Side-chain changes in a minibinder designed against MarA

The binder is modelled against a largely helical surface of the multiple antibiotic resistance protein MarA from Eubacteriales, where aliphatic and aromatic side chains lie among polar and charged ones. Nothing here is measured: all structures and outcomes come from computational prediction.

Target sequence: MTVLLLIFWAMLLRFHENDIESILTKDSTGNSVTEILNYLNRHYQSVTLREAAKHFGYSTFHFSTLIKESTGRTFLQIIRDIKLNQACHALRETSLSNLAICELVGYESPEHFIRTFKKTYGMTPDEYRKKNRE

Starting binder, 92 residues: SPLEELYRRVAYKINKKFPEDQRHLAEELIELFEFLLENDPELFRIAARVFEEVLEEYKGLSPFIVYLIFKVQFKAALRRELRRRRRRRRHH

Predicted complex (target, then binder):
Amino acid sequence: MTVLLLIFWAMLLRFHENDIESILTKDSTGNSVTEILNYLNRHYQSVTLREAAKHFGYSTFHFSTLIKESTGRTFLQIIRDIKLNQACHALRETSLSNLAICELVGYESPEHFIRTFKKTYGMTPDEYRKKNRE
Amino acid sequence: SPLEELYRRVAYKINKKFPEDQRHLAEELIELFEFLLENDPELFRIAARVFEEVLEEYKGLSPFIVYLIFKVQFKAALRRELRRRRRRRRHH
Repeated sequence: MTVLLLIFWAMLLRFHENDIESILTKDSTGNSVTEILNYLNRHYQSVTLREAAKHFGYSTFHFSTLIKESTGRTFLQIIRDIKLNQACHALRETSLSNLAICELVGYESPEHFIRTFKKTYGMTPDEYRKKNRE
Repeated sequence: SPLEELYRRVAYKINKKFPEDQRHLAEELIELFEFLLENDPELFRIAARVFEEVLEEYKGLSPFIVYLIFKVQFKAALRRELRRRRRRRRHH
């Protein structure tokens, strides 16, 4: 694959340009990052950056850098995306209130949950539920 | 053909794993696999193998996490293949 094809591929998968250089120059595996992502998926409701870094034996700086380099996303972006994905699932599959869903996915307040959800999906949780129920 | 059969199998699994509210992830993956099939069949086979292995090994995880694990695993596989192609070119 040529460098141009790699750039096009990275744009399709929303990798940034640094990921392309990492692919061409670094000799690392994805196995330890895979373990980190599995851990974040299991603990997304309450885990902090410091706790996750400590769990894997990294400084917070090194952990943040590794995650961003490997995935193209920050720790907080990954956690937010996991929480919102679980909220979408709950909105489609249950009758839980926005307050109950907020607690389920580990948001600190319903107001913060609703604002972040709307910023991400362009609609409120109530609007999402109505659109995706029928 | 065997590649078309592999593509159909992978496309079915993508559409099954990523429901309607995550269709954008499915679309990105389909575009990747179609791009690779047209432009680099060796990388297409590698990506398909990685995707199916990730789906099987991590079948209990959310679609978004499976998508991220695939990207990480394919990035590693891509790096290995590009190093192999550079060595092959220098020795041939």

Each candidate is made from, and compared with, the best design so far, called the reference. The first reference is the starting binder, which the model cannot place reliably on the target.

(1) A76L enlarges an alanine in the binder's fourth helix, whose partners are unknown without a settled pose. The change is predicted to hurt binding. The candidate's placement is also uncertain, so contacts offer no explanation, and Ala76 stays.

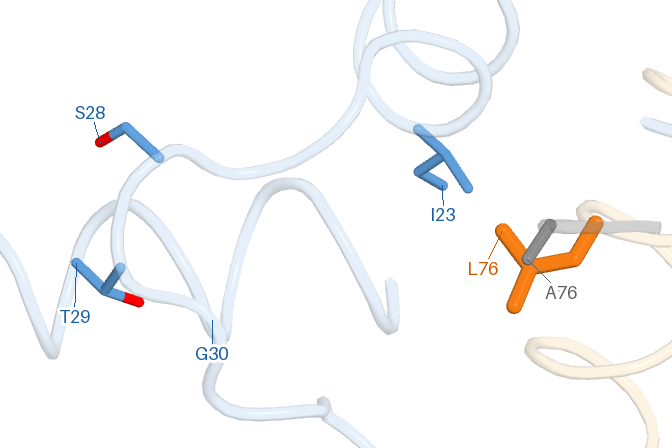
A76L near target Ile23, Ser28 and Gly30, with the old side chain in gray, the new one in orange and target residues in blue. Each close-up shows one of several predicted models, with close polar atoms joined by dashes; a bond that most other predictions lack is treated as absent in the text.

(2) K75L replaces the neighbouring lysine, likewise without assignable contacts, with a hydrophobic residue. Set against the reference, the variant is indistinguishable in predicted binding. It still has no dependable pose, and the change is dropped.

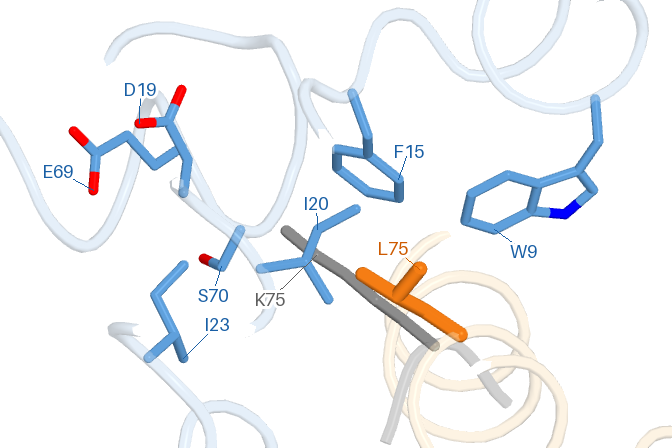
K75L with target Trp9, Phe15, Asp19 and Ile23.

(3) L61Y alters the loop before the binder's fourth helix, where the leucine has no established partner. With this change, the target is expected to find the binder a tighter partner. A credible pose emerges, in which Tyr61 hydrogen-bonds to target Asn38 and rests against target Asn41. A ring bearing a hydroxyl probably suits these amides, since it offers both a flat face and a polar tip. The candidate becomes the reference.

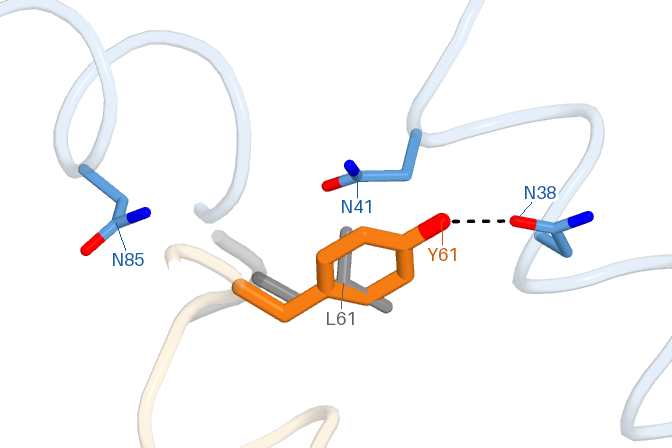
L61Y with target Asn38, Asn41 and Asn85, the old binder superimposed on the new pose.

(4) D21E, E57K, S62N and L78M are made together. In the binder's loops, Asp21 grazes target Thr120 and Tyr121, while Ser62 hydrogen-bonds to target Asp81 and contacts Asn85. Glu57, in the third helix, has no lasting partner, and Leu78, in the fourth, lies on target Trp9. The set is classed as affinity-enhancing in the prediction. Binder Glu21 forms a salt bridge with target Arg92, hydrogen-bonds to Tyr128 and packs against Cys88 and Tyr121. Asn62 bonds to the backbone of target Ile82, Met78 spreads over target Leu6, Trp9 and Ile23, and Lys57 remains free. Binder Gln22 also gains a hydrogen bond to target Asn85. Glutamate's extra reach is a plausible contributor, but no change is isolated. All four are carried forward.

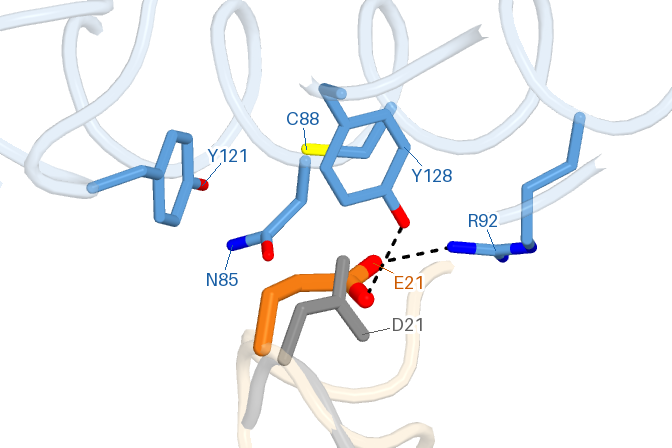
D21E with target Cys88, Arg92, Tyr121 and Tyr128, the old binder superimposed on the new pose.

(5) E28K reverses a charge in the binder's second helix, where the glutamate pairs with target Arg14 and touches Leu13. The change is predicted to hurt binding severely. Lys28 only brushes target Leu12 and Arg14. Replacing an attraction to the arginine with a like charge is the probable cause, and Glu28 is retained.

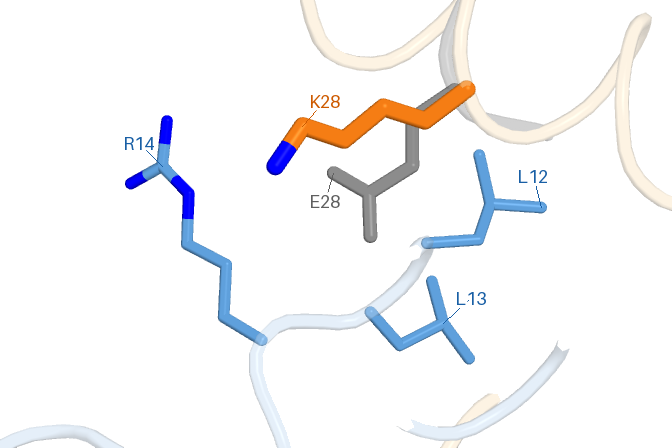
E28K with target Leu12, Leu13 and Arg14.

(6) V72H and R79L both lie in the binder's fourth helix. Val72 sits against target Gly30, Val33 and Ser70, while Arg79 hydrogen-bonds to the backbone of target Ser22, Ile23, Lys26 and Asp27. The variant's computed binding is far inferior to that of the reference. His72 keeps only target Val33, and Leu79 touches target Ile23 and Asp27 without bonding to the backbone. Histidine may fit poorly where a compact valine sat, and leucine's side chain cannot donate hydrogen bonds. Either could account for the loss, and neither is kept.

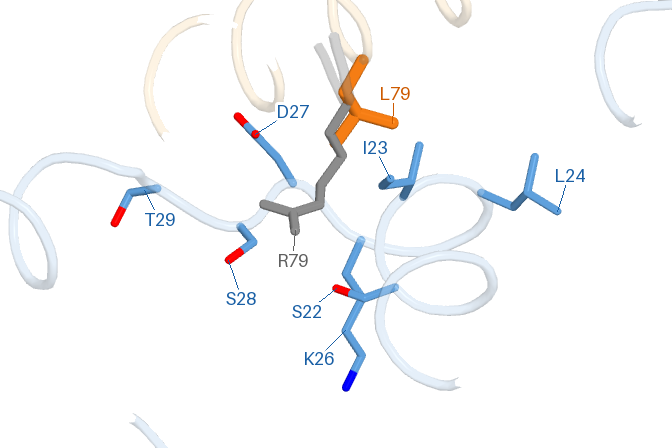
R79L with target Ser22, Ile23, Lys26 and Asp27.

(7) P19E, Q22K, L32Y and L68V are combined. In the binder's first loop, Pro19 contacts target Arg92 and Gln22 bonds to target Asn85. Leu32, in the second helix, covers target Trp9 and Leu13, and Leu68, in the fourth, covers target Leu37 and Ile78. The target is expected to find this candidate a much looser partner. The model can no longer settle on a pose. Disturbing several parts of the interface at once may be responsible, but no single change can be blamed, and the set is discarded.

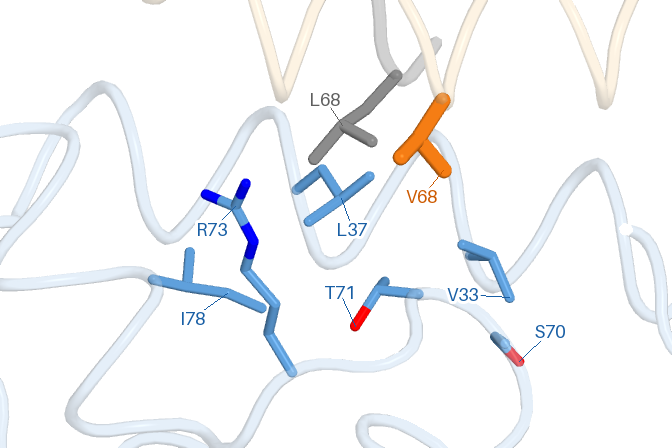
L68V with target Val33, Leu37, Arg73 and Ile78.

(8) L25E alters the binder's second helix, and F64R, L82I and R83N its fourth. Leu25 skims target Arg73, Phe64 lies against target Arg73, Ile78 and Asp81, and Leu82 touches target Thr2 and Leu6. Arg83 pairs with target Asp27 and bonds to the backbone of Lys26. The predicted classification is strongly affinity-reducing. Arg64 gains a salt bridge to target Asp81 but approaches the like-charged Arg73 and leaves Ile78. Asn83 loses the arginine's polar links, Glu25 finds no partner, and binder Ile82 keeps only target Leu6. The new salt bridge apparently cannot offset the combined losses, and the reference stands.

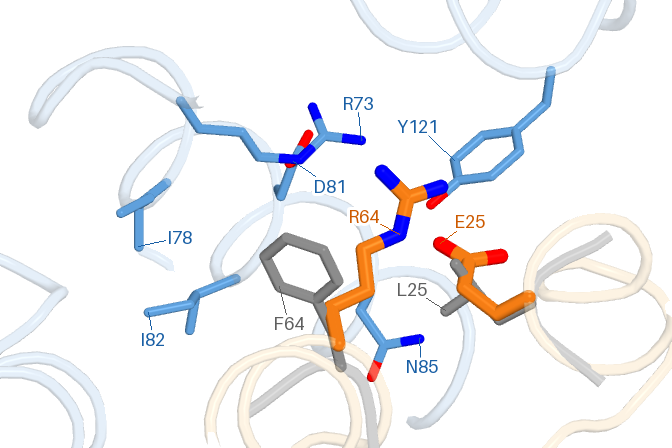
F64R and L25E with target Arg73, Ile78 and Asp81.

(9) Q22N and K75A shorten two binder side chains. Gln22 bonds to and packs against target Asn85, while Lys75 pairs with target Asp19, touches Ile23 and bonds to the backbone of Glu69. The changes are predicted to help binding. Asn22 preserves the hydrogen bond, Ala75 makes no persistent contact, and binder Leu68 gains target Arg73. The contacts do not readily explain the gain, although shorter side chains may cost less to immobilise. Both changes enter the reference, with their separate effects unknown.

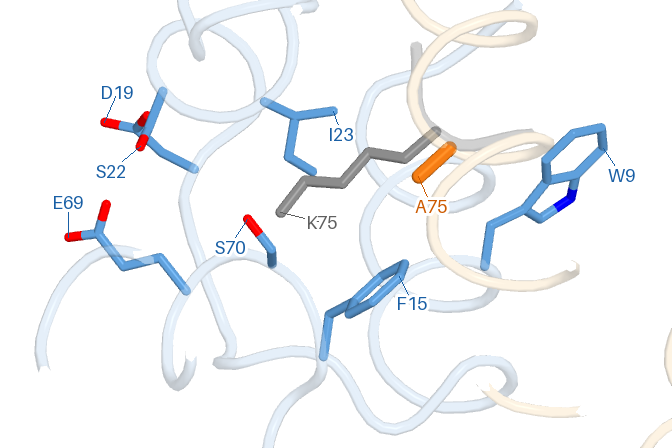
K75A with target Asp19, Ile23 and Glu69.

(10) K71V removes a fourth-helix lysine that touches target Leu13 and Phe15, bonds to the Leu13 backbone and lies near the like-charged Arg73. In predicted binding, the variant cannot be told apart from the reference. The pose shifts: Val71 meets target Leu4, binder Arg86 pairs with target Glu21, and binder Phe74 leaves target Trp9. Gains and losses seem to cancel, and Lys71 stays.

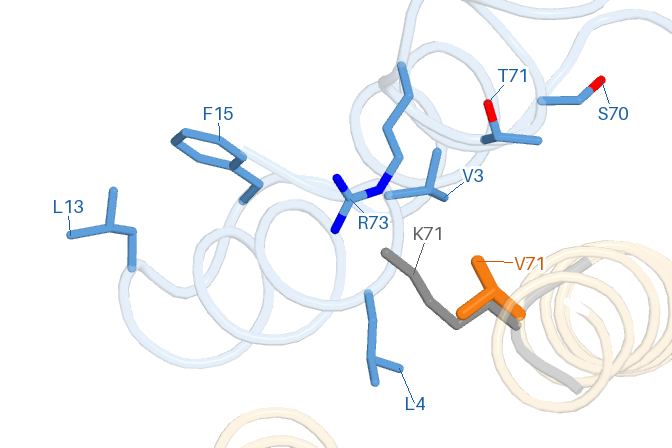
K71V with target Leu4, Leu13, Phe15 and Arg73.

(11) I69A and A76V are made in the same helix. Ile69 packs against target Thr34 and Leu37, and Ala76 lightly touches target Gly30. The resulting binder is expected to be a far looser partner for the target. Ala69 scarcely reaches Leu37, Val76 still only grazes Gly30, and binder Leu68 and Val72 lose target Arg73 and Ser70, respectively. Lost hydrophobic packing is a likely cause, but enlarging position 76 is also unfavourable in candidate 1, so both changes may contribute. Neither is adopted.

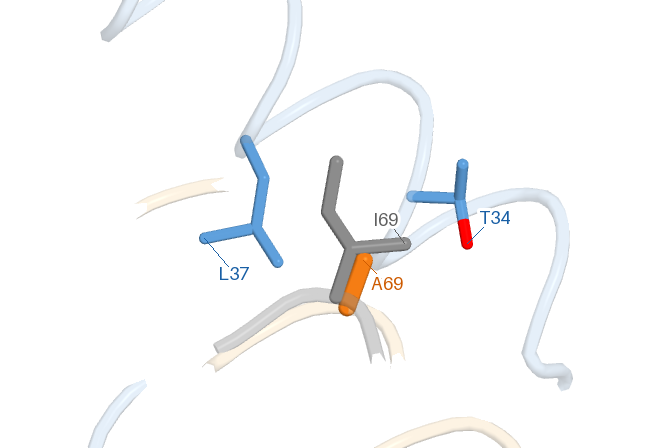
I69A with target Thr34 and Leu37.

(12) F64I substitutes a branched aliphatic residue for the fourth-helix ring that contacts target Arg73, Ile78 and Asp81. The model classes this mutant as affinity-enhancing. Ile64 keeps target Asp81 and now meets Ile82 and Asn85, while binder Lys71 is no longer close to target Arg73. The smaller side chain probably fits better along this target helix, and relief of charge repulsion may add to the effect. The candidate becomes the reference.

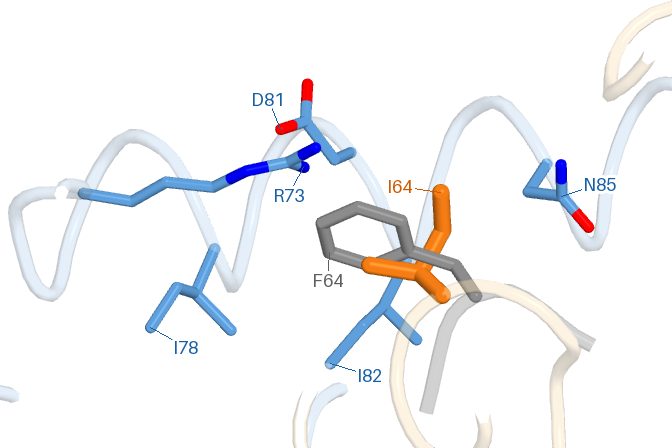
F64I with target Arg73, Ile78, Asp81, Ile82 and Asn85.

(13) L82I, previously part of candidate 8, is made alone at a binder leucine that now just reaches target Leu24. The change is predicted to be neutral for binding. The isoleucine packs against target Thr2, Leu6 and Leu24 to no evident benefit, which suggests that the other changes drive the loss in candidate 8. Leu82 is kept.

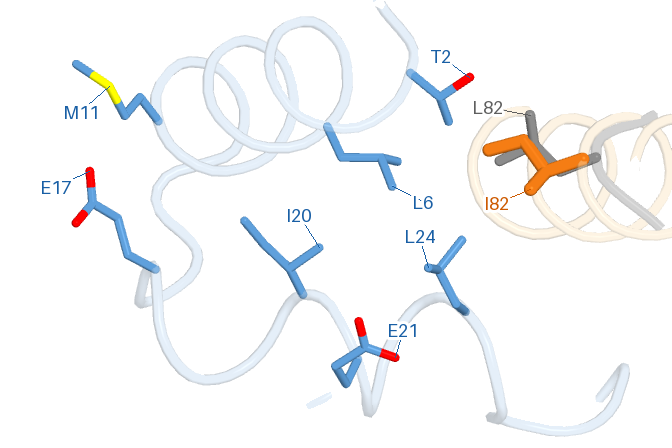
L82I with target Thr2, Leu6 and Leu24.

(14) Y61K replaces the loop tyrosine that bonds to target Asn38 and lies against Asn38 and Asn41. Compared with the reference, the variant shows inferior computed binding. Lys61 makes only glancing contact with these asparagines. Binder Asn62 also loses its backbone hydrogen bond to target Asn41, and Ile64 parts from target Ile82. The rigid ring may therefore steady its neighbours in a way that flexible lysine does not. Tyr61 stays.

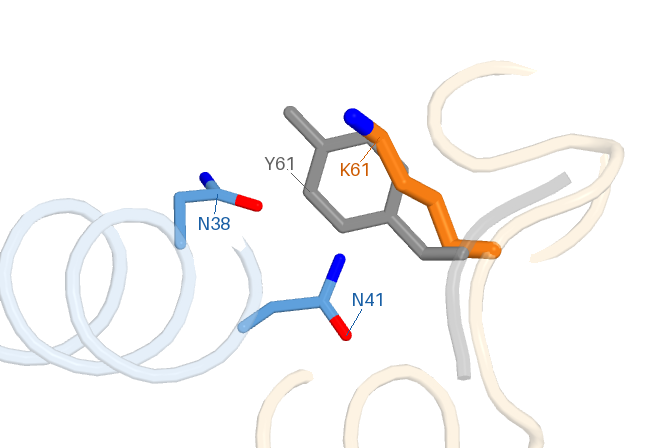
Y61K with target Asn38 and Asn41.

(15) R86I removes a fourth-helix arginine that forms a salt bridge with target Glu21. The target is expected to hold this binder about as tightly as the reference. Ile86 has no stable partner, while binder Glu31 and Tyr67 pick up target Leu12 and Leu13, respectively. The salt bridge may be worth little, or these contacts may compensate. The change is not carried forward.

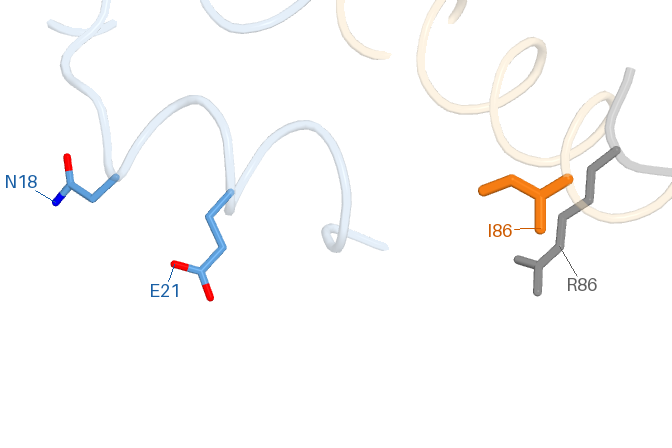
R86I with target Asn18 and Glu21.

(16) N22L and N62V alter the binder's loops, and M78V and R89N its fourth helix. Asn22 bonds to target Asn85, Asn62 bonds to target Asn41 and the Ile82 backbone, Met78 now rests on target Phe8, and Arg89 has no regular partner. The set is classed as affinity-reducing by prediction. The pose moves, with Leu22 merely grazing target Asn85 and Val62 packing on target Ile82, Asn85 and Gln86 without hydrogen bonds. Val78 and Asn89 make no sustained contact. Nonpolar packing may be a poor substitute for the loop hydrogen bonds, though the lost methionine contact could matter too. The reference is unchanged.

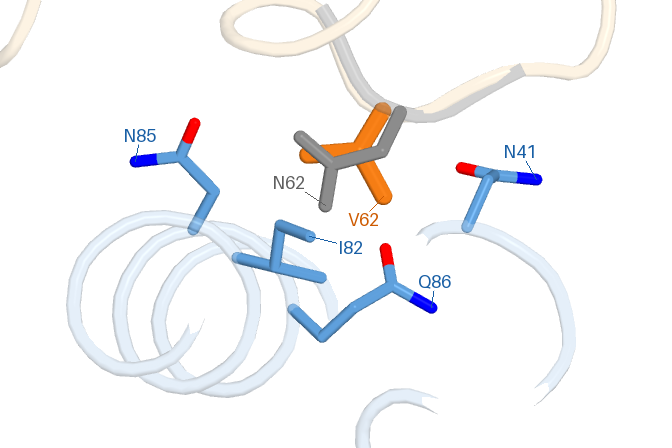
N62V with target Asn41, Ile82, Asn85 and Gln86.

(17) L3D places a charge in the binder's first helix, at a leucine that makes no consistent contact with the target. The change is predicted to leave binding about the same. Asp3 is equally uninvolved, which probably explains the result despite some added packing elsewhere. Leu3 is retained.

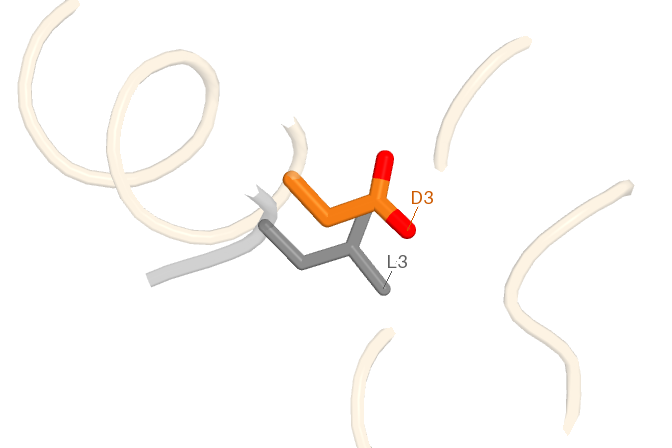
L3D, with no target residue near enough to be drawn.

The best design is candidate 12, which carries D21E, Q22N, E57K, L61Y, S62N, F64I, K75A and L78M. It has a confidently modelled interface and is predicted to bind far better than the starting binder.

Final sequence: SPLEELYRRVAYKINKKFPEENRHLAEELIELFEFLLENDPELFRIAARVFEEVLEKYKGYNPIIVYLIFKVQFAAAMRRELRRRRRRRRHH

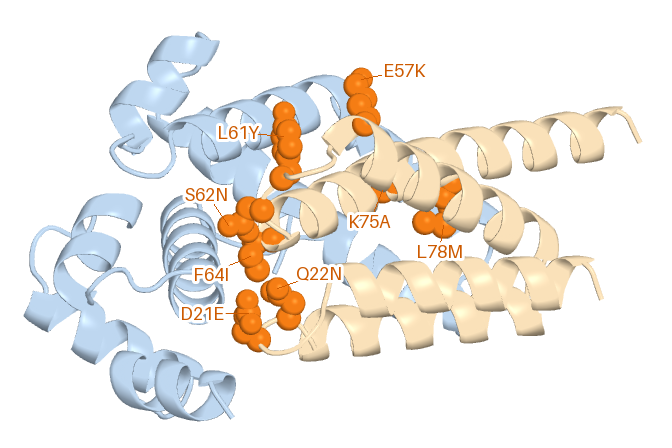
The whole final complex, with the target in pale blue, the binder in pale orange and side chains that differ from the start as orange spheres.

The predictions favour a hydrophobic face on the binder's fourth helix. Ile64 lies against target Asp81, Ile82 and Asn85, where it outperforms phenylalanine. Ile65, Leu68 and Ile69 surround target Leu37, and the compact Val72 sits against target Gly30 and Val33, beside a hydrogen bond from binder Gln73 to target Thr34. Binder Leu32, Phe74 and Met78 cover target Phe8.

At the polar parts of the site, the predictions favour matched hydrogen bonds and charges. Single changes support tyrosine at binder position 61, facing target Asn38 and Asn41, and glutamate over lysine at position 28, although Glu28 is not among the final model's contacts. Grouped changes give less direct support for glutamate at 21, reaching target Arg92 and Tyr128, and for asparagines at 22 and 62, bonding to target Asn85 and the Ile82 backbone.

The predictions argue against lysine at binder position 28 or 61 and against enlarging Ala76. More tentatively, they disfavour shrinking Ile69, placing arginine at 64, or giving up Val72, Arg79 or Arg83. Positions 3, 71, 82 and 86 tolerate the substitutions tried, so gaining a contact or losing a salt bridge does not by itself imply a change in predicted affinity.